The target was the head-to-tail connector complex protein from Caudoviricetes, with this sequence: MEQSILRSIKKMCNIDPSLTVFDDVILMHTNAVFSDLEQLGVGPVGGYMIEDDAPTWGDFLGDDPRWSSVKSYVYFRVRLMFDPPQTQYLVASFDEQVKKMEWRLNVTREGDSWIDPSLPAA

The starting design was a helical minibinder of 88 residues: SERRRRFRREARRLYRELVEIRRKILAEPKDREEKRRIFREYEEFARERYRLKKSARSEREKELVRDLLEESAEAFPPLFRIRAELNQ

Structure prediction before any mutation:
């Protein structure tokens, strides 16, 4: 499994890791997504930014149990920047998917002490 | 001030290079060799853009680099599609 954030994103976008022509653009998009993730409580306090292929997913996420969800969100957002939807209908559909992913990340970041009173007594 | 004039001159040159690369992409490259030439040109452009980024000192100069990078990103979807063709 590729540990480098930049190389992982390139692989998910079908860009050979040795093909560096898009790296600065990929980094710009990735860092924008990391800024959004900070607002959702993902990653280090104060935000996270990468400038080359050295930073790893471990450097960003540590022991965060949401690894798969976070990676999926980053890949989805960055892929949309590479291959943006061409119709307004698809734009709306992808925006809704992004909102669903963000909602799931936000709900799972810290405990909610509310208990649904309609549930059977355990 | 001489350093600032050189910075702006280099930024303008890189914008012109980007325009030329985009023109070649929009003219629909004919074969794999032409597509590979366009990618080599973009690689050189990307290295020069990185050097310009590293030389930026003022907030205005950093903004010019950000604008250049954003313009480069607009060329990304057609370049991405050409790359997919080269990998076939």
């Amino acid at each position: 499994m590729e540990q480098s954030i930049l190389r992982s994103i390139k692989k998910m976008c079908n860009i050979d890791p040795s093909l560096t022509v898009f790296d600065d653009v990929i980094l710009m998009h990735t860092n924008a997504v990391f800024s959004d993730l900070e607002q959702l409580g993902v990653g280090p306090v104060g935000g996270y930014m990468i400038e080359d292929d050295a930073p790893t997913w471990g450097d960003f996420l540590g022991d965060d149990p949401r690894w798969s969800s976070v990676k999926s969100y980053v890949y989805f957002r960055v892929r949309l920047m590479f291959d943006p939807p061409q119709t307004q209908y698809l734009v709306a559909s992808f925006d809704e998917q992004v909102k669903k992913m963000e909602w799931r990340l936000n709900v799972t970041r810290e405990g909610d002490s509310w208990i649904d009173p309609s549930l059977p007594a355990a | 001030s001489e350093r600032r004039r050189r910075f702006r001159r280099e930024a303008r040159r890189l914008y012109r290079e980007l325009v030329e690369i985009r023109r070649k992409i929009l003219a629909e490259p004919k074969d794999r060799e032409e597509k590979r030439r366009i990618f080599r040109e973009y690689e050189e452009f990307a290295r020069e853009r990185y050097r310009l980024k590293k030389s930026a000192r003022s907030e205005r100069e950093k903004e010019l680099v950000r604008d250049l990078l954003e313009e480069s990103a607009e060329a990304f979807p057609p370049l991405f599609r050409i790359r997919a063709e080269l990998n076939q």

The site on the target combined helices and loops. Its nonpolar side chains included Cys13, Ile15, Leu19, Val21, Phe22, Val25, Met28, Met81, Phe82 and Pro84. Alongside them lay the acidic Asp16, Asp24 and Asp83, the basic Arg79, and the polar Asn14 and Gln86. Every verdict on binding below came from a predicted score for the interface, and the structures too were computed rather than measured.

Step 1, p.Leu69Phe, put an aromatic ring on the binder's third helix, and predicted affinity fell relative to the starting design. Neither version could be placed reliably on the target, so no contact could explain why the larger side chain fared worse than leucine.

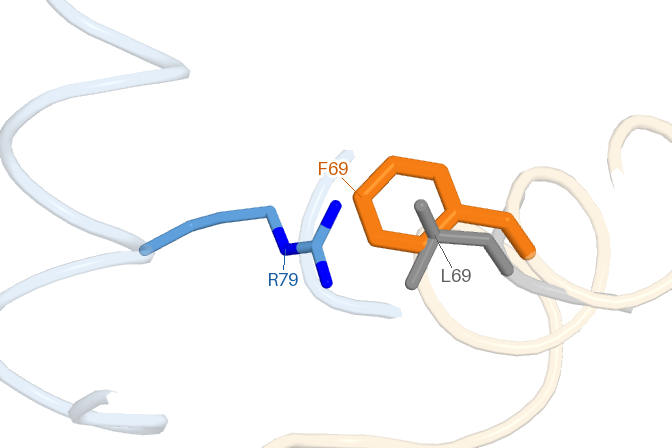
Close-up of p.Leu69Phe with the old binder laid onto the new pose, showing the old side chain in gray, the new one in orange and the target's Arg79 in blue. Here and below, any dashes link polar atoms that lie close in one sampled model; a bond that most other predictions lack is treated as absent in the text.

In step 2, p.Ala73Lys, about one turn further along the same helix, was inferior to the starting design by the score. A methyl group had given way to a long, positively charged side chain, but the binder's position was uncertain with either, and the cause remained open. Ala73 stayed.

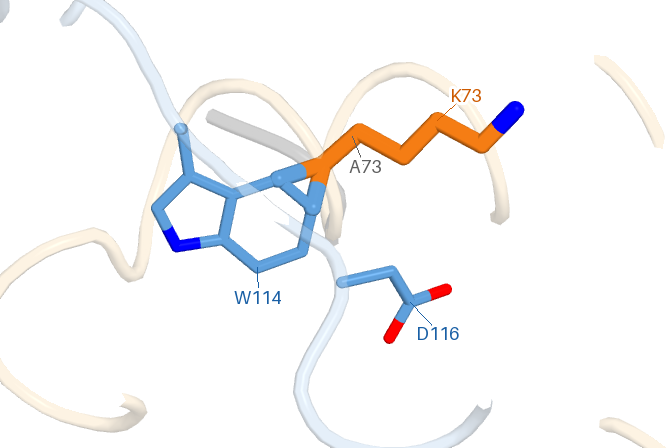
The p.Ala73Lys change near the target's Trp114 and Asp116, with the old binder superimposed on the new pose.

Step 3 tried p.Leu69Lys on the starting design and lowered predicted affinity. Trading a hydrophobic side chain for a charged one again left the binder without a trustworthy placement, and so without contacts to interpret. Leucine was retained.

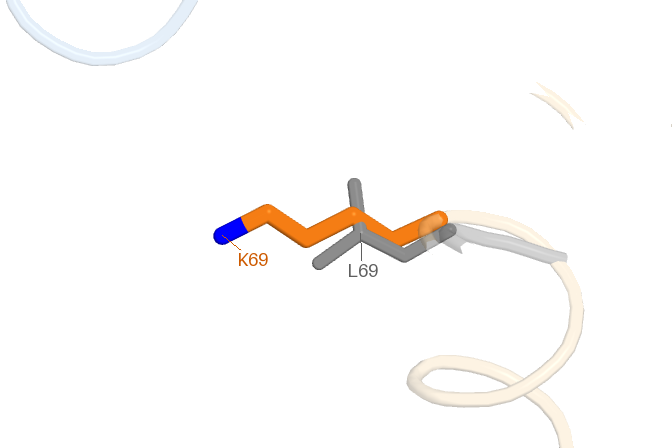
The p.Leu69Lys change, with the old binder overlaid on the new pose and no target residue near enough to be drawn.

With p.Arg83Tyr in step 4, near the end of the third helix, predicted affinity rose sharply. The arginine version had no dependable pose, whereas the binder's new Tyr83 lay against the target's Ile15, Leu19 and Phe22 and formed a hydrogen bond to the backbone of the target's Asp16. Tyrosine plausibly suited this spot because its ring could cover nonpolar surface while its hydroxyl could pair with an exposed backbone group. A flexible, charged arginine would be costly to bury in the same place. This variant became the best design so far.

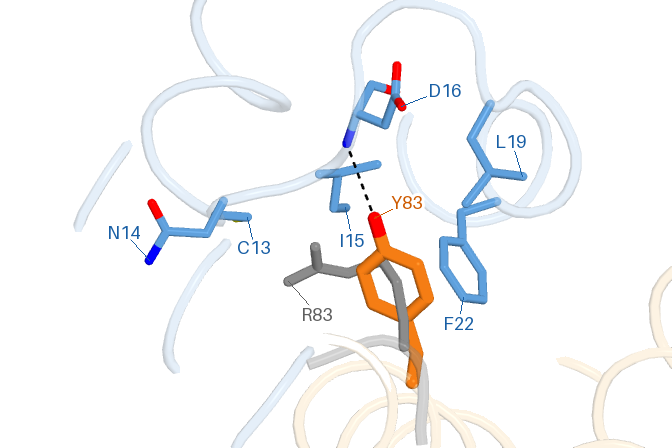
The p.Arg83Tyr change among the target's Cys13, Asn14, Ile15, Asp16, Leu19 and Phe22.

Step 5, p.Glu43Val on the second helix, left predicted affinity about level with that of the Tyr83 design. Both side chains rested against the target's Val21. The carbon portion of glutamate apparently served this contact about as well as a fully nonpolar residue, and Glu43 was kept.

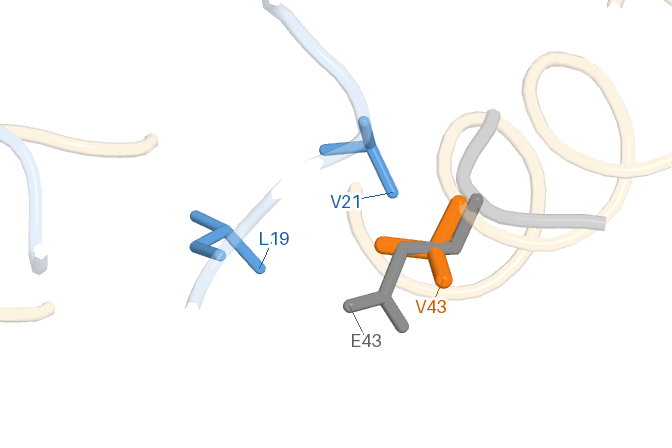
The p.Glu43Val change beside the target's Leu19 and Val21.

In step 6, p.Phe80Leu on the third helix made little difference to the score. The binder's Phe80 had touched the target's Cys13, Ile15 and Phe82, while leucine reached only Ile15. That a smaller hydrophobic residue held its own suggested that the aromatic ring was not essential here. The best design so far nevertheless kept Phe80.

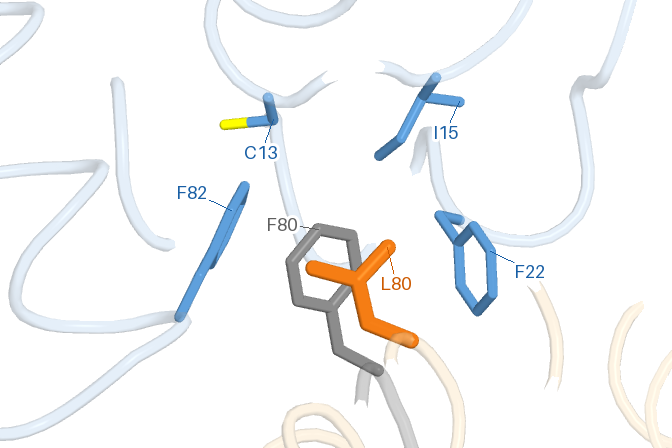
The p.Phe80Leu change with the target's Cys13, Ile15, Phe22 and Phe82.

Step 7 made p.Phe80Lys, which was inferior by the score to the best design so far. Lysine still met the target's Ile15 and Phe82 but no longer Cys13, and the binder's Tyr83 lost its contact with Ile15. Since leucine had been tolerated despite its shorter reach, the likelier problem was the introduction of a charge into a nonpolar patch, perhaps together with a disturbance of the nearby tyrosine. The change was dropped.

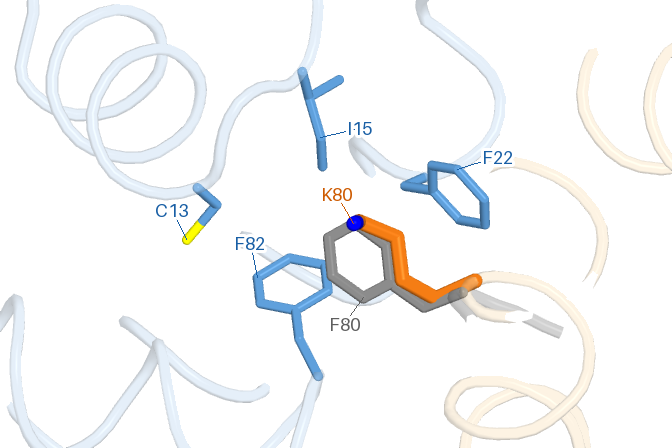
The p.Phe80Lys change with the target's Cys13, Ile15, Phe22 and Phe82.

Predicted affinity held roughly steady in step 8, after p.Pro77Val in the third helix. Proline had contacted the target's Phe82 and Pro84, and valine kept only Pro84. Elsewhere, the binder's Lys53 gained a salt bridge to the target's Asp24, while the binder's Tyr42 parted from the target's Phe22. These gains and losses may have offset each other. Although proline often strains a helix, removing this one brought no evident benefit, and Pro77 remained.

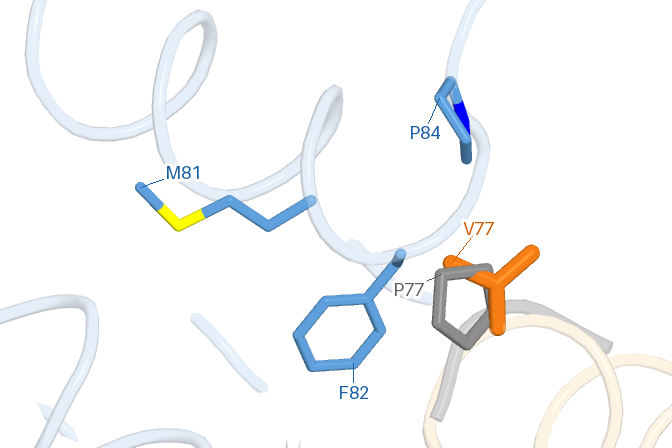
The p.Pro77Val change next to the target's Met81, Phe82 and Pro84.

Step 9 introduced p.Leu69Pro, and predicted affinity fell. In the best design so far, the binder's Leu69 lay against the target's Asp24, Val25 and Met28. With proline the binder adopted a different pose, in which residue 69 only grazed the target's Lys100. Proline cannot donate a backbone hydrogen bond and may have distorted the helix. Phenylalanine and lysine had also lost to leucine, albeit in the starting design, so leucine's particular size and nonpolar character may have mattered as well. Leu69 was kept.

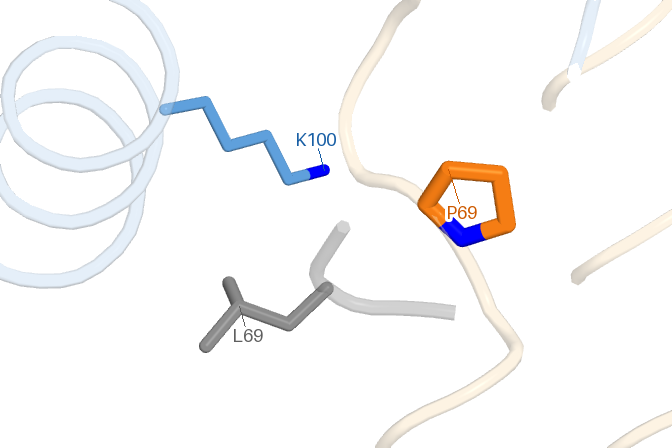
The p.Leu69Pro change near the target's Lys100, with the old binder laid onto the new pose.

In step 10, p.Arg81His on the third helix was neither superior nor inferior by the score. The binder's Arg81 had made only glancing contact with the target's Asp83 and Gln86, whereas histidine formed a hydrogen bond to Asp83. One polar side chain seemed able to stand in for another beside this loop, but with nothing gained, arginine stayed.

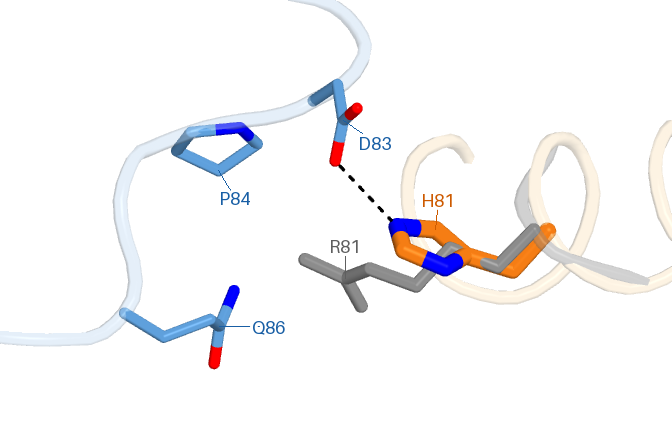
The p.Arg81His change with the target's Asp83, Pro84 and Gln86.

Step 11, p.Ala84Lys near the end of the third helix, raised predicted affinity. Alanine had made no consistent contact with the target. The longer lysine formed a salt bridge with the target's Asp83, although it also brought its positive charge close to the target's Arg79. The attraction presumably outweighed the repulsion. Lys84 was carried forward with Tyr83 in the new best design so far.

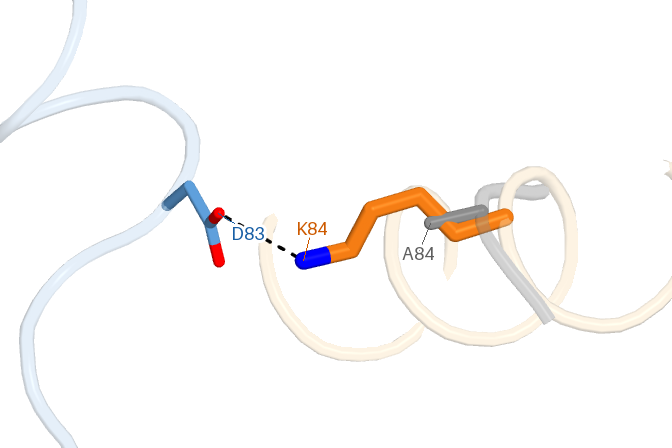
The p.Ala84Lys change and the target's Asp83.

Against that design, p.Arg81Met in step 12 was inferior by the score. Arginine had only brushed the target's Gln86, and methionine found no lasting partner. So faint a contact hardly explained the decline. Given the earlier tolerance of histidine, the position may have preferred a polar side chain, able to interact with water or with the neighbouring target loop. Arg81 was retained.

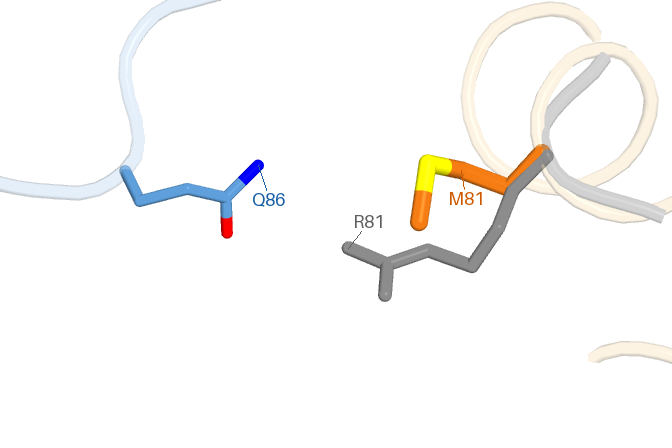
The p.Arg81Met change beside the target's Gln86.

Step 13 tested p.Lys84Asn, and predicted affinity dropped. The shorter, neutral asparagine avoided the like charge of the target's Arg79, but it gave up the salt bridge to Asp83 and, like alanine, made no persistent contact. This supported the inference that reach and positive charge were what helped at binder position 84, and that polarity alone was not enough. Lysine stayed.

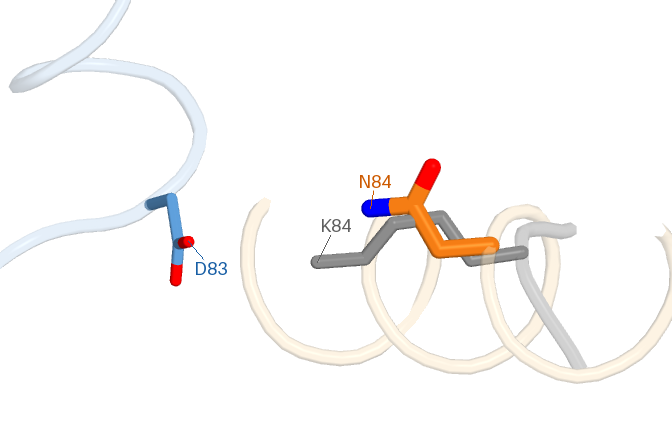
The p.Lys84Asn change and the target's Asp83.

In step 14, p.Tyr83His proved inferior by the score to the best design so far. Histidine still touched the target's Phe22, but it lacked tyrosine's contacts with Ile15 and Leu19 and the hydrogen bond to the Asp16 backbone. The binder's Tyr42 also came away from the target's Phe22. The smaller, more polar ring probably could not both cover the hydrophobic patch and reach the backbone, and Tyr83 was kept.

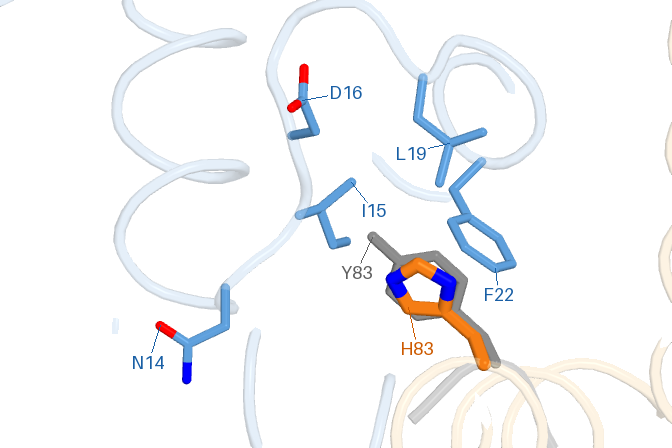
The p.Tyr83His change among the target's Asn14, Ile15, Asp16, Leu19 and Phe22.

Predicted affinity fell with p.Arg81Ile in step 15. Arginine's light touch on the target's Gln86 disappeared without a stable replacement, and the binder's Leu69 lost its contacts with the target's Val25 and Met28. A branched side chain might have shifted how the helix sat, but the simpler reading, which also covered methionine and histidine, was that position 81 favored polar residues. The change was not adopted.

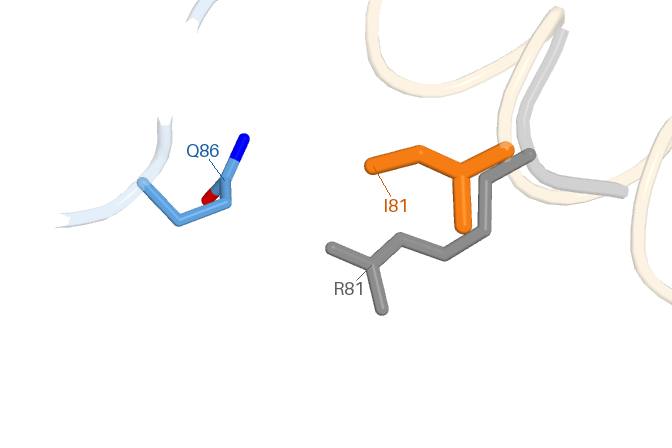
The p.Arg81Ile change beside the target's Gln86.

Step 16, p.Phe76Glu in the middle of the third helix, was far superior by the score to the best design so far. Phenylalanine had lain against the target's Phe22, Val25 and Phe82, and glutamate kept Phe22 and Val25, presumably through its methylene groups. The binder's Tyr42 also lost contact with the target's Phe22, as did the binder's Leu69 with the target's Val25. The contacts therefore did not explain the large gain. Relief of crowding or a better balance of charge was conceivable, but no other variant at this position tested either idea. Glu76 was carried forward.

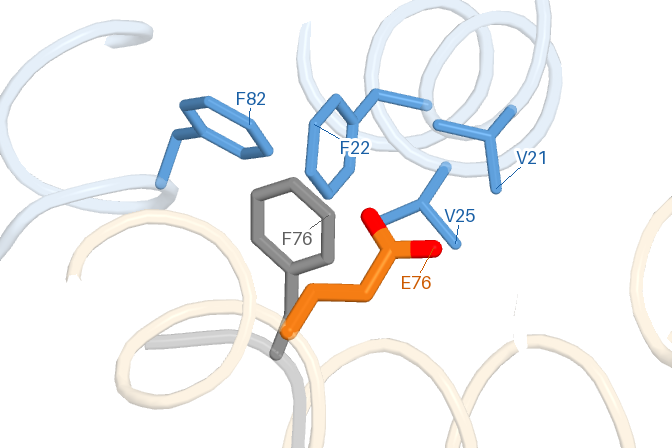
The p.Phe76Glu change with the target's Val21, Phe22, Val25 and Phe82.

The best design overall carried p.Phe76Glu/p.Arg83Tyr/p.Ala84Lys. It was far superior to the starting design by the score, and its interface was predicted with confidence.

Its sequence was: SERRRRFRREARRLYRELVEIRRKILAEPKDREEKRRIFREYEEFARERYRLKKSARSEREKELVRDLLEESAEAEPPLFRIYKELNQ

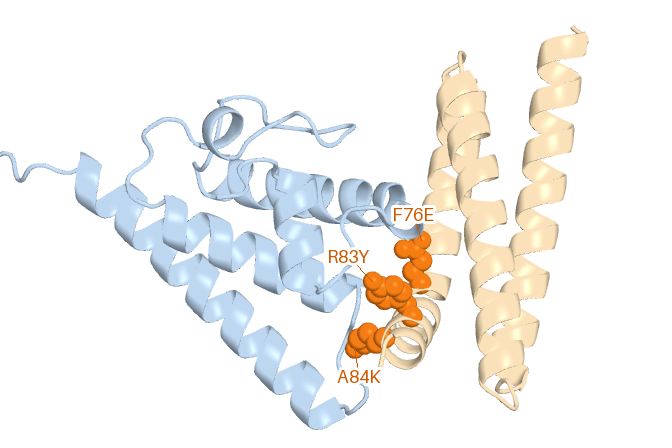
The whole final complex, with the target in pale blue, the binder in pale orange and the side chains of p.Phe76Glu/p.Arg83Tyr/p.Ala84Lys as orange spheres.

Taken together, the predictions favored a binder whose third helix covered the target's nonpolar surface around Phe22 and met the polar groups beside it. At binder position 83 they favored tyrosine, which in the final model lay on the target's Leu19 and Phe22 and hydrogen-bonded to the Asp16 backbone. Position 80 called for a hydrophobic side chain facing the target's Ile15, with phenylalanine and leucine about equal. Lysine was preferred at 84, within reach of the target's Asp83, and a polar residue such as arginine or histidine at 81. Glutamate was strongly preferred to phenylalanine at 76, for reasons that remained unclear.

The binder's second helix supported this arrangement, with Phe39 on the target's Leu19 and Phe22, with Tyr42, Glu43 and Ala46 around the target's Val21, and with Lys53 paired to the target's Asp24. Of these, only position 43 was varied, and it accepted valine, as did position 77 on the third helix. The predictions argued against lysine at 80, methionine or isoleucine at 81, arginine or histidine at 83, and short neutral residues at 84. They also disfavored every tested replacement of Leu69, as well as lysine at 73, although only the proline among these was tried on a design with a reliable pose.